# Side-chain replacements in a minibinder against a Phlebobranchia glutathione transferase

This site on a glutathione transferase from Phlebobranchia mixes aromatic and aliphatic side chains with charged ones, many of them on loops. A binder must cover the nonpolar surface while leaving the neighboring charges either paired or exposed to water.

Target sequence: MPVYKLYYFPIKGRGEVIRLIFACAGVEFEDIRIPFEDWPSRKHEMPFGQIPILEVDGKKMSQSSAICRYLAREFNLYGKDNFAGYKSDEFGDAMYDVMLKLPWTEKDEKKKEELTKIAVNETIPPMLLPFEEYLQGDYWAGELTIGDITFASCADHLLSLRPDIFDATPKLKALKERVFSIPNIAKYVATRPKTSM

Starting binder sequence: SEAEREEPVVFDPAFRASLIAAVKAVADNGGDEGLGISSDDIDDEEVLAEAEAKYGGRTLRQVVTRLVLRFVFGIELSEAEDKLV

Predicted structure:
């Protein structure tokens, strides 16, 4: 069995989807949370000077989405054929497009709070309706994939900003609950460090 | 050393430089796949002013964490949240 080490910050962010994938698969990994004050001295150890980094038997792999697809193939979370893999990527990529409506680059805290409220109350809810319409069955690709896990992580963040954001999209609400009710994911979520993001 | 990181900070020039380096290095990673603030968006004087006004008597980790949350991720901690981080 490979030795897995994940390097990220002590936050959820893009590293959290990777942690959820490991939890879903029941595969052990070392969850290395680099303190922010240590990052300047650790940055040069990483490909492209960025994290998350997944180390597999000493080989450092970069880019969170590429890491997710690598693990999906290793853990049978990418579907049974090429089309299911496409559906998985479609869901994850489209959900990140939704997340881009949040004001990540706004520096003014008061303005960022205002823009966040607009995003979760006005901009994002209409974007969820096509997903609700097209979701068939229990999972986006017809079986559990990293697309569903990515969606659930994004949904978890949106719910932290507006608890009723999925009330008009009950199938999406149920999907997030279904993913977070997977026994190994539920155990991880119950015991994970609490972070503001 | 680990012990030095757990002691309350003194705001000398070397410490100030370390604060700025950490916040900016995280900011440049905070553009993780294009989703955040970059080091070019960080004002050194504003970061230092916040640190000195609010975080005296804290450890390096505590100060840097709060500055990163504020200046990179745009998060203001409540009093209760501040005790948790």
């Amino acid at each position: 069995m490979p030795v897995y080490k994940l390097y990220y910050f002590p936050i959820k962010g893009r590293g959290e989807v990777i942690r959820l994938i490991f939890a879903c698969a029941g595969v052990e990994f070392e969850d290395i949370r680099i303190p922010f004050e240590d990052w300047p001295s650790r940055k040069h150890e990483m490909p492209f000077g960025q994290i998350p980094i997944l180390e597999v038997d000493g080989k450092k792999m970069s880019q969170s989405s590429a890491i997710c697809r690598y693990l999906a193939r290793e853990f049978n979370l990418y579907g049974k054929d090429n089309f299911a893999g496409y559906k998985s990527d479609e869901f994850g990529d489209a959900m990140y497009d939704v997340m881009l409506k949040l004001p990540w680059t706004e520096k003014d805290e008061k303005k960022k709070e205002e823009l966040t409220k607009i995003a979760v109350n006005e901009t994002i809810p209409p974007m969820l309706l096509p997903f609700e319409e097209y979701l068939q069955g229990d999972y986006w690709a017809g079986e559990l994939t990293i697309g569903d896990i990515t969606f659930a992580s994004c949904a978890d963040h949106l719910l932290s900003l507006r608890p009723d954001i999925f009330d008009a999209t009950p199938k999406l609400k149920a999907l997030k609950e279904r993913v977070f009710s997977i026994p190994n994911i539920a155990k991880y979520v119950a015991t994970r460090p609490k972070t503001s993001m | 050393s680990e012990a030095e990181r757990e002691e309350p900070v003194v705001f000398d020039p070397a410490f100030r430089a370390s604060l700025i380096a950490a916040v900016k290095a995280v900011a440049d990673n905070g553009g993780d796949e294009g989703l955040g603030i970059s080091s070019d968006d960080i004002d050194d004087e504003e970061v230092l002013a916040e640190a000195e006004a609010k975080y005296g008597g804290r450890t390096l980790r505590q100060v840097v964490t709060r500055l990163v949350l504020r200046f990179v991720f745009g998060i203001e901690l409540s009093e209760a949240e501040d005790k948790l981080v």

Every structure and binding outcome here is computed from a model of the interface, not measured. The 85-residue binder meets the target mainly through helix 2, helix 4 and the loop after each. Each mutant is built from and compared with the incumbent, the best design so far.

## E33F

Relative to the starting design, E33F in helix 2 seems to leave predicted complex formation unaffected. The glutamate forms a salt bridge with target R14 and hydrogen bonds with target S64, whereas phenylalanine lies against target Y96, M99 and W104. Nonpolar contact may compensate for the lost polar bonds. The starting design remains the incumbent.

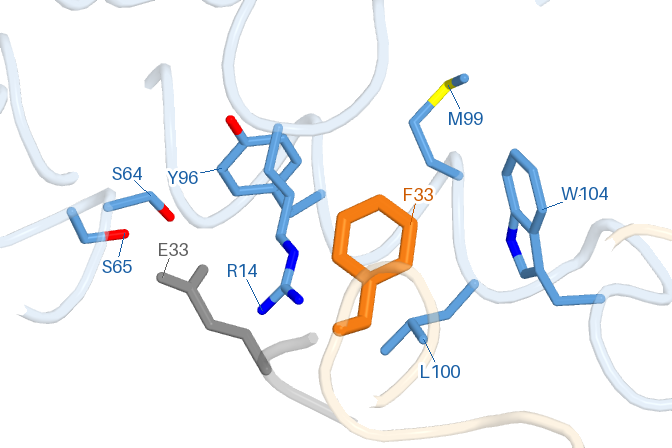
E33F is shown with the old side chain in gray, the new one in orange, and target residues including R14, S64, Y96 and W104 in blue. Only one of the repeated predictions is pictured each time, with dashes for its possible hydrogen bonds; the text follows the consensus of the predictions, so the two can differ.

## E33Q in the starting design

The E33Q mutant is predicted to be about as able to bind as the incumbent. Glutamine gives up the bonds to target R14 and S64 and rests against target W104. Binder D28 and N29 gain backbone hydrogen bonds to target Q50 and R14, respectively, which may offset the loss. E33 stays.

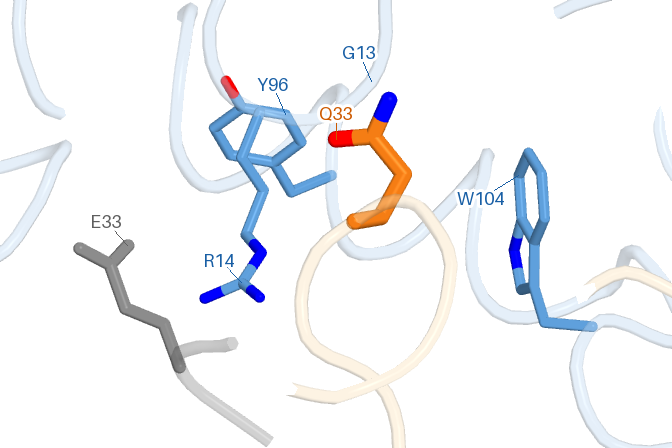
E33Q is shown near target G13, R14, Y96 and W104, with the old binder superposed on the new pose.

## G36Y

The computed effect of G36Y on binding is a large reduction. This loop glycine only grazes target W104 and T105, and the mutant cannot be placed reliably on the target. There may be no room for a ring, or the loop may need a backbone conformation that favors glycine. G36 is retained.

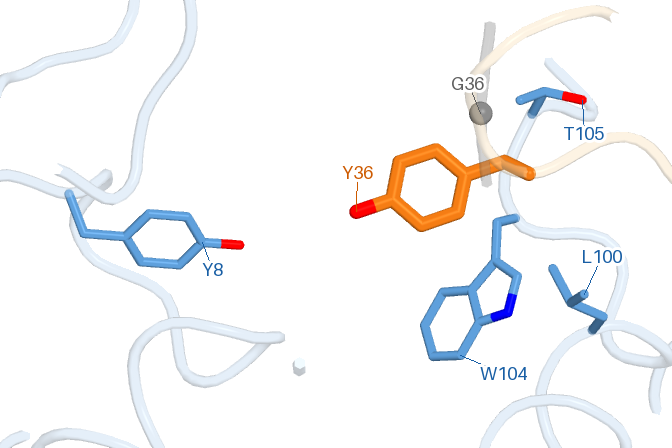
G36Y is shown with target Y8, L100, W104 and T105.

## D41S

In the model, D41S appears to make little difference to complex formation. This loop position loses its packing against target K107 but keeps its backbone hydrogen bond to that residue. A main-chain bond needs no particular side chain, which may explain the tolerance. The incumbent stands.

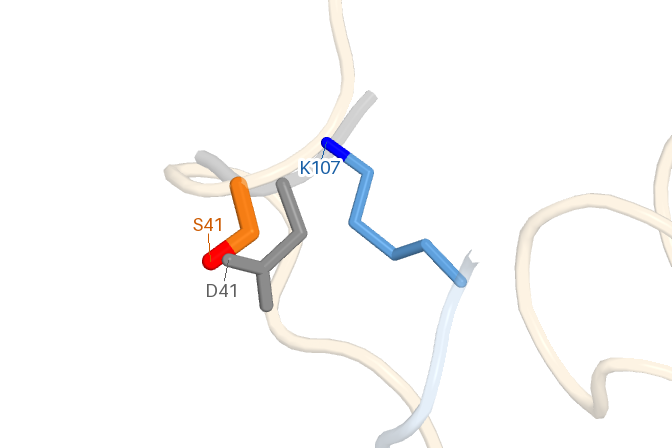
D41S is shown beside target K107.

## F73W

The F73W mutant is expected to bind about as well as the incumbent. At this helix 4 position, either ring contacts target I11, F36 and M197, and the backbone hydrogen bond to target K112 persists. The larger indole reaches no new partner, so its extra surface probably adds little. F73 stays.

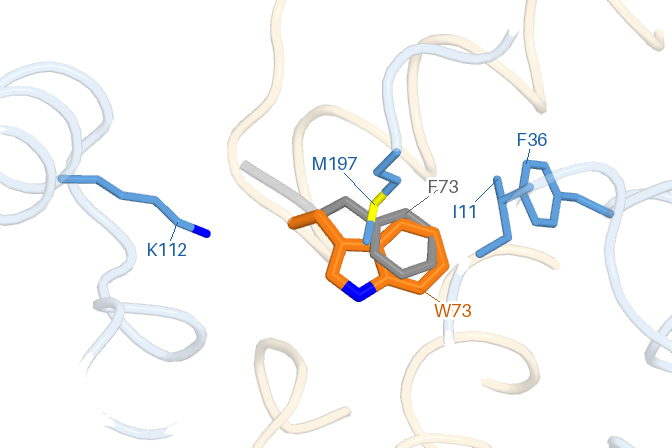
F73W is shown among target I11, F36, K112 and M197.

## L69Y

Judged against the incumbent, the predicted effect of L69Y on binding is an improvement. Leucine, in helix 4, only brushes target S196, while tyrosine reaches target I11, F36 and M197. The longer aromatic side chain plausibly covers more of this hydrophobic patch, and a new hydrogen bond from binder E81 to target S196 may also help. This mutant becomes the incumbent.

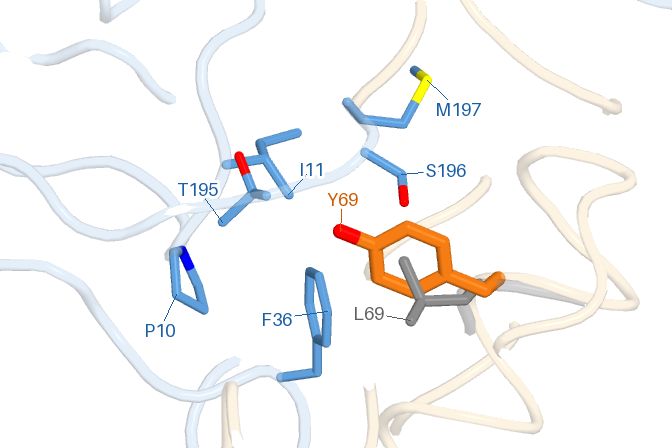
L69Y is shown with target residues including I11, F36, S196 and M197.

## V68L

Relative to the new incumbent, V68L is predicted to strongly disfavor complex formation. Valine in helix 4 sits against target F36, and the leucine mutant yields no dependable bound arrangement. Because both residues are hydrophobic, the likely problem is shape: the longer leucine may crowd the target ring. V68 is retained.

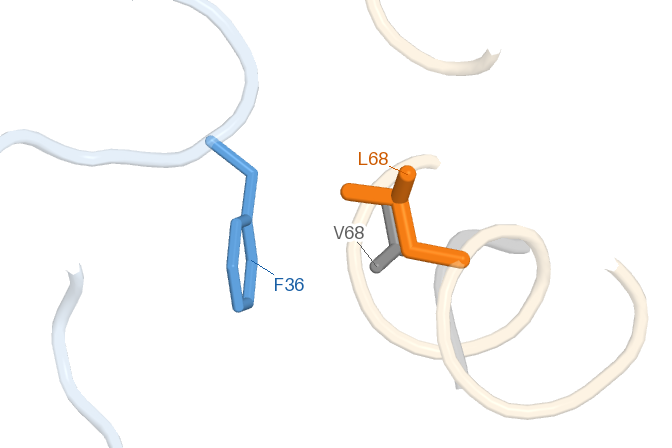
V68L is shown beside target F36.

## V68N

The V68N mutant is modeled as far less able to bind. Asparagine still touches target F36, but binder A25, Y69 and E81 lose interactions with target W39, M197 and S196, respectively. Burying an amide against a phenyl ring probably costs hydration with little return. Together with V68L, this suggests a need for both compactness and nonpolar character, and valine again stays.

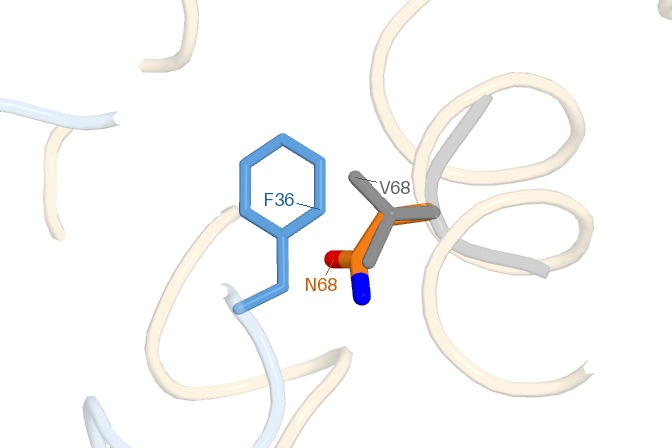
V68N is shown beside target F36.

## L35N

The computed effect of L35N on binding is neutral. In the incumbent, this loop leucine leans on target W104, whereas asparagine makes only glancing contact with target W104 and T105. The leucine contact therefore seems to contribute little. The replacement is not carried forward.

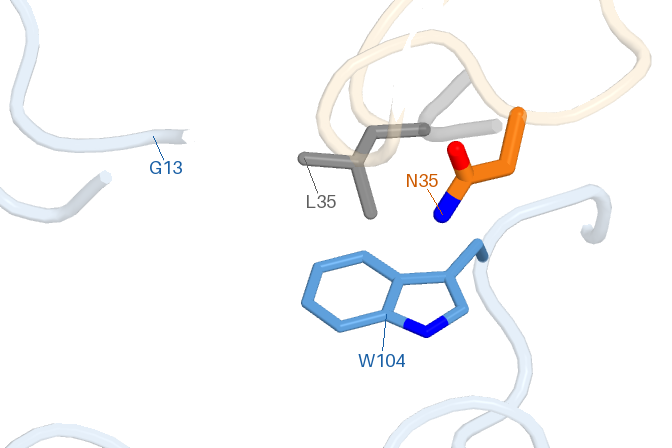
L35N is shown with target G13 and W104.

## I75F

Compared with the incumbent, I75F seems to leave modeled complex formation unchanged. Isoleucine, in the loop after helix 4, contacts target M197. Phenylalanine keeps that partner and adds target S196, but binder Y69 loses contact with target F36, so gain and loss may cancel. I75 stays.

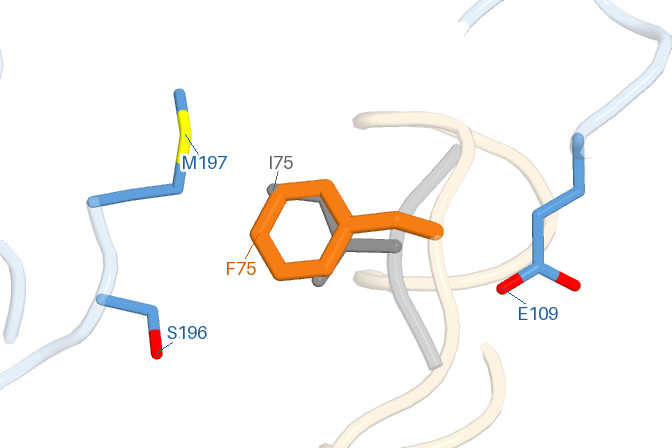
I75F is shown with target E109, S196 and M197.

## G30M

The G30M mutant is predicted to be better able to bind. Glycine in helix 2 has no persistent target contact, while methionine extends to target F9 and I11. Its flexible nonpolar chain suits that surface, and methionine also generally favors a helix more than glycine does. Binder D32 gains a hydrogen bond to target Q50, and these gains apparently outweigh contacts lost by binder I37 and Y69. G30M joins L69Y in the incumbent.

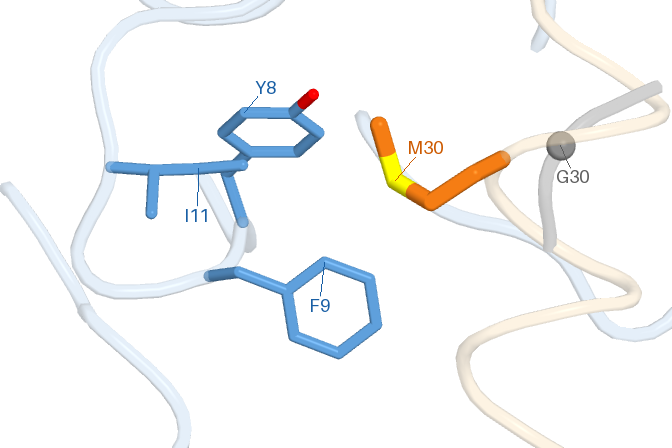
G30M is shown with target Y8, F9 and I11.

## L60Q

The modeled effect of L60Q on binding is an improvement. Both side chains contact target E37 from helix 4, but an amide is plausibly a better neighbor for a carboxylate than a hydrocarbon is. Binder R5 also gains a salt bridge to target E37, and binder V26 and I37 pick up contacts with target W39 and E106, respectively, so the benefit may be partly indirect. L60Q is carried forward.

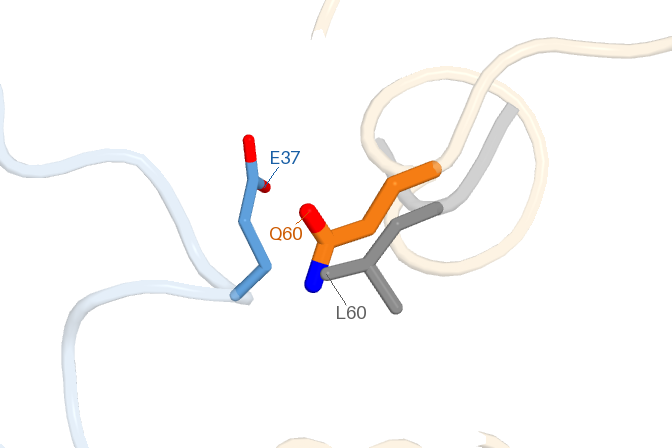
L60Q is shown beside target E37.

## E33Q alongside G30M, L60Q and L69Y

In this incumbent, E33Q seems to leave predicted complex formation unaffected. The glutamate now donates or accepts a hydrogen bond with target Y8 and has no salt bridge to target R14. Glutamine loses the Y8 bond, keeps a backbone hydrogen bond to target R14 and gains a bond to the main chain of target I51. Charge again appears dispensable here, and E33 stays.

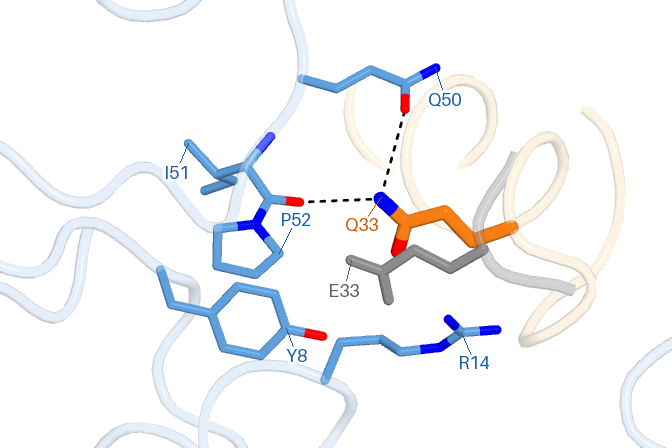
E33Q is shown with target Y8, R14, Q50, I51 and P52.

## A22F

The A22F mutant is expected to be less able to bind. Alanine in helix 2 lies against target P40, and phenylalanine additionally reaches target E37. Although binder Y69 regains contacts, binder R5 loses its salt bridge to target E37, and binder A21 and V26 part from target P40 and W39, respectively. The ring probably disturbs the close approach of this helix. A22 is retained.

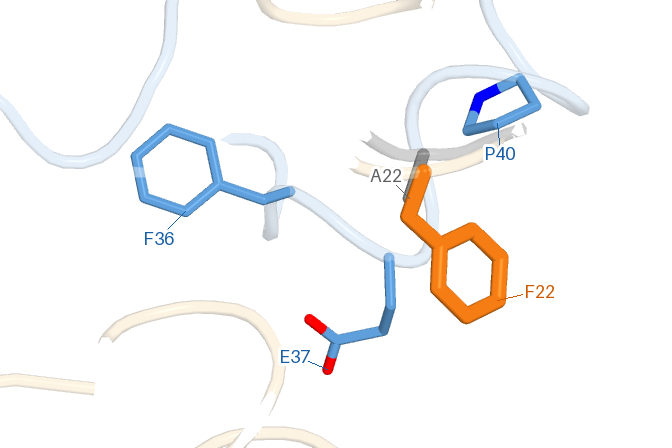
A22F is shown with target F36, E37 and P40.

## L35Y

Judged against the incumbent, the predicted effect of L35Y on binding is neutral. Leucine here touches target G13 and W104, while tyrosine touches target R14 and W104. Considered with L35N, the result suggests that this loop position tolerates changes in both size and polarity. The incumbent stands.

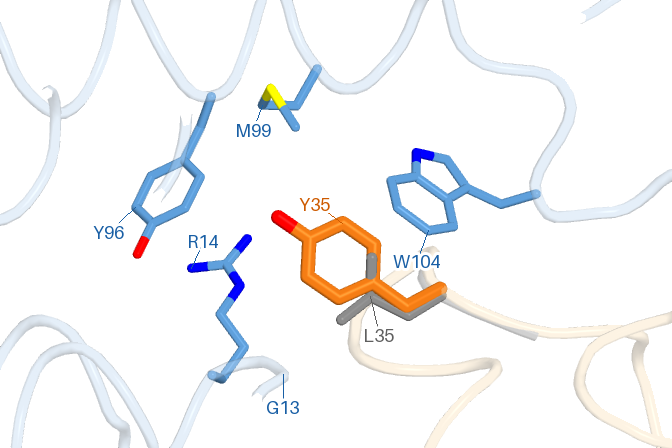
L35Y is shown with target G13, R14, Y96, M99 and W104.

## R61K

In the model, R61K appears neither to favor nor to disfavor complex formation. Arginine in helix 4 contacts target P35 and forms a salt bridge with target E37, whereas lysine only rests against E37. The bridge may be worth little because water competes for both charges. R61 stays.

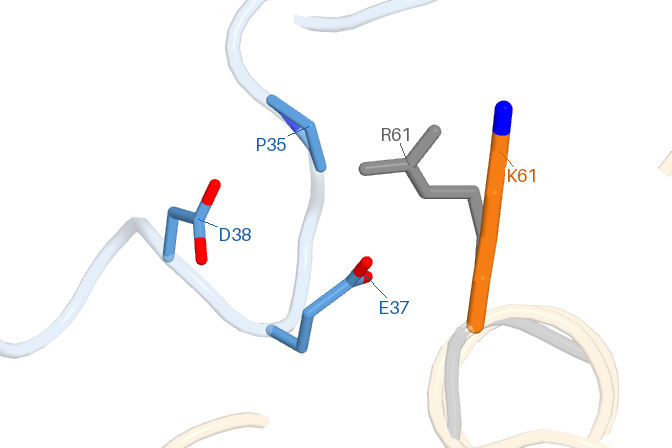
R61K is shown with target P35, E37 and D38.

## The design combining G30M, L60Q and L69Y

The best design overall carries these three replacements. It is predicted to bind far better than the starting design, and its interface is modeled with confidence.

Final binder sequence: SEAEREEPVVFDPAFRASLIAAVKAVADNMGDEGLGISSDDIDDEEVLAEAEAKYGGRTQRQVVTRLVYRFVFGIELSEAEDKLV

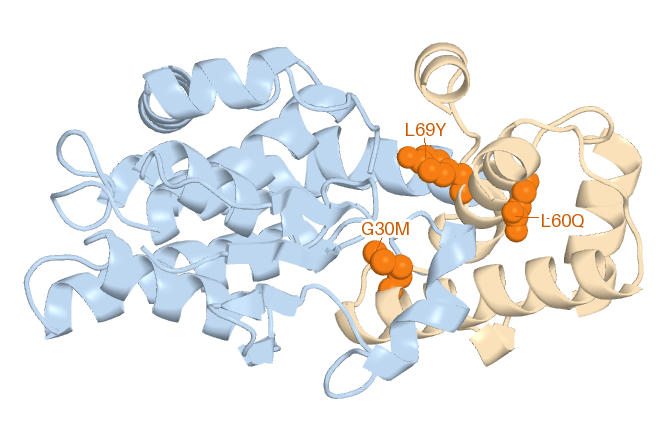
The whole final complex is shown with the target in pale blue, the binder in pale orange, and side chains that differ from the start as orange spheres.

The predictions favor a binder that covers target F9, I11, F36 and M197 with well-fitted, largely nonpolar side chains. Binder V26 and M30 provide these from helix 2, as V64, V68 and an aromatic residue at 73 do from helix 4. Tyrosine is favored over leucine at binder position 69, although its initial contacts do not persist in the final model and its role there is uncertain.

Around target E37 and D38, the favored arrangement is polar, with glutamine at binder position 60 and salt bridges from binder R5. Binder N29, D32 and E81 supply hydrogen bonds elsewhere, though their contributions are untested. Binder positions 33, 35, 41, 61 and 75 accept the replacements tried without clear predicted gain or loss.

The predictions argue against added bulk where the binder seems to fit closely, and against a polar side chain at position 68, which faces target F36. They favor keeping alanine at binder position 22, glycine at 36 and a compact, nonpolar valine at 68.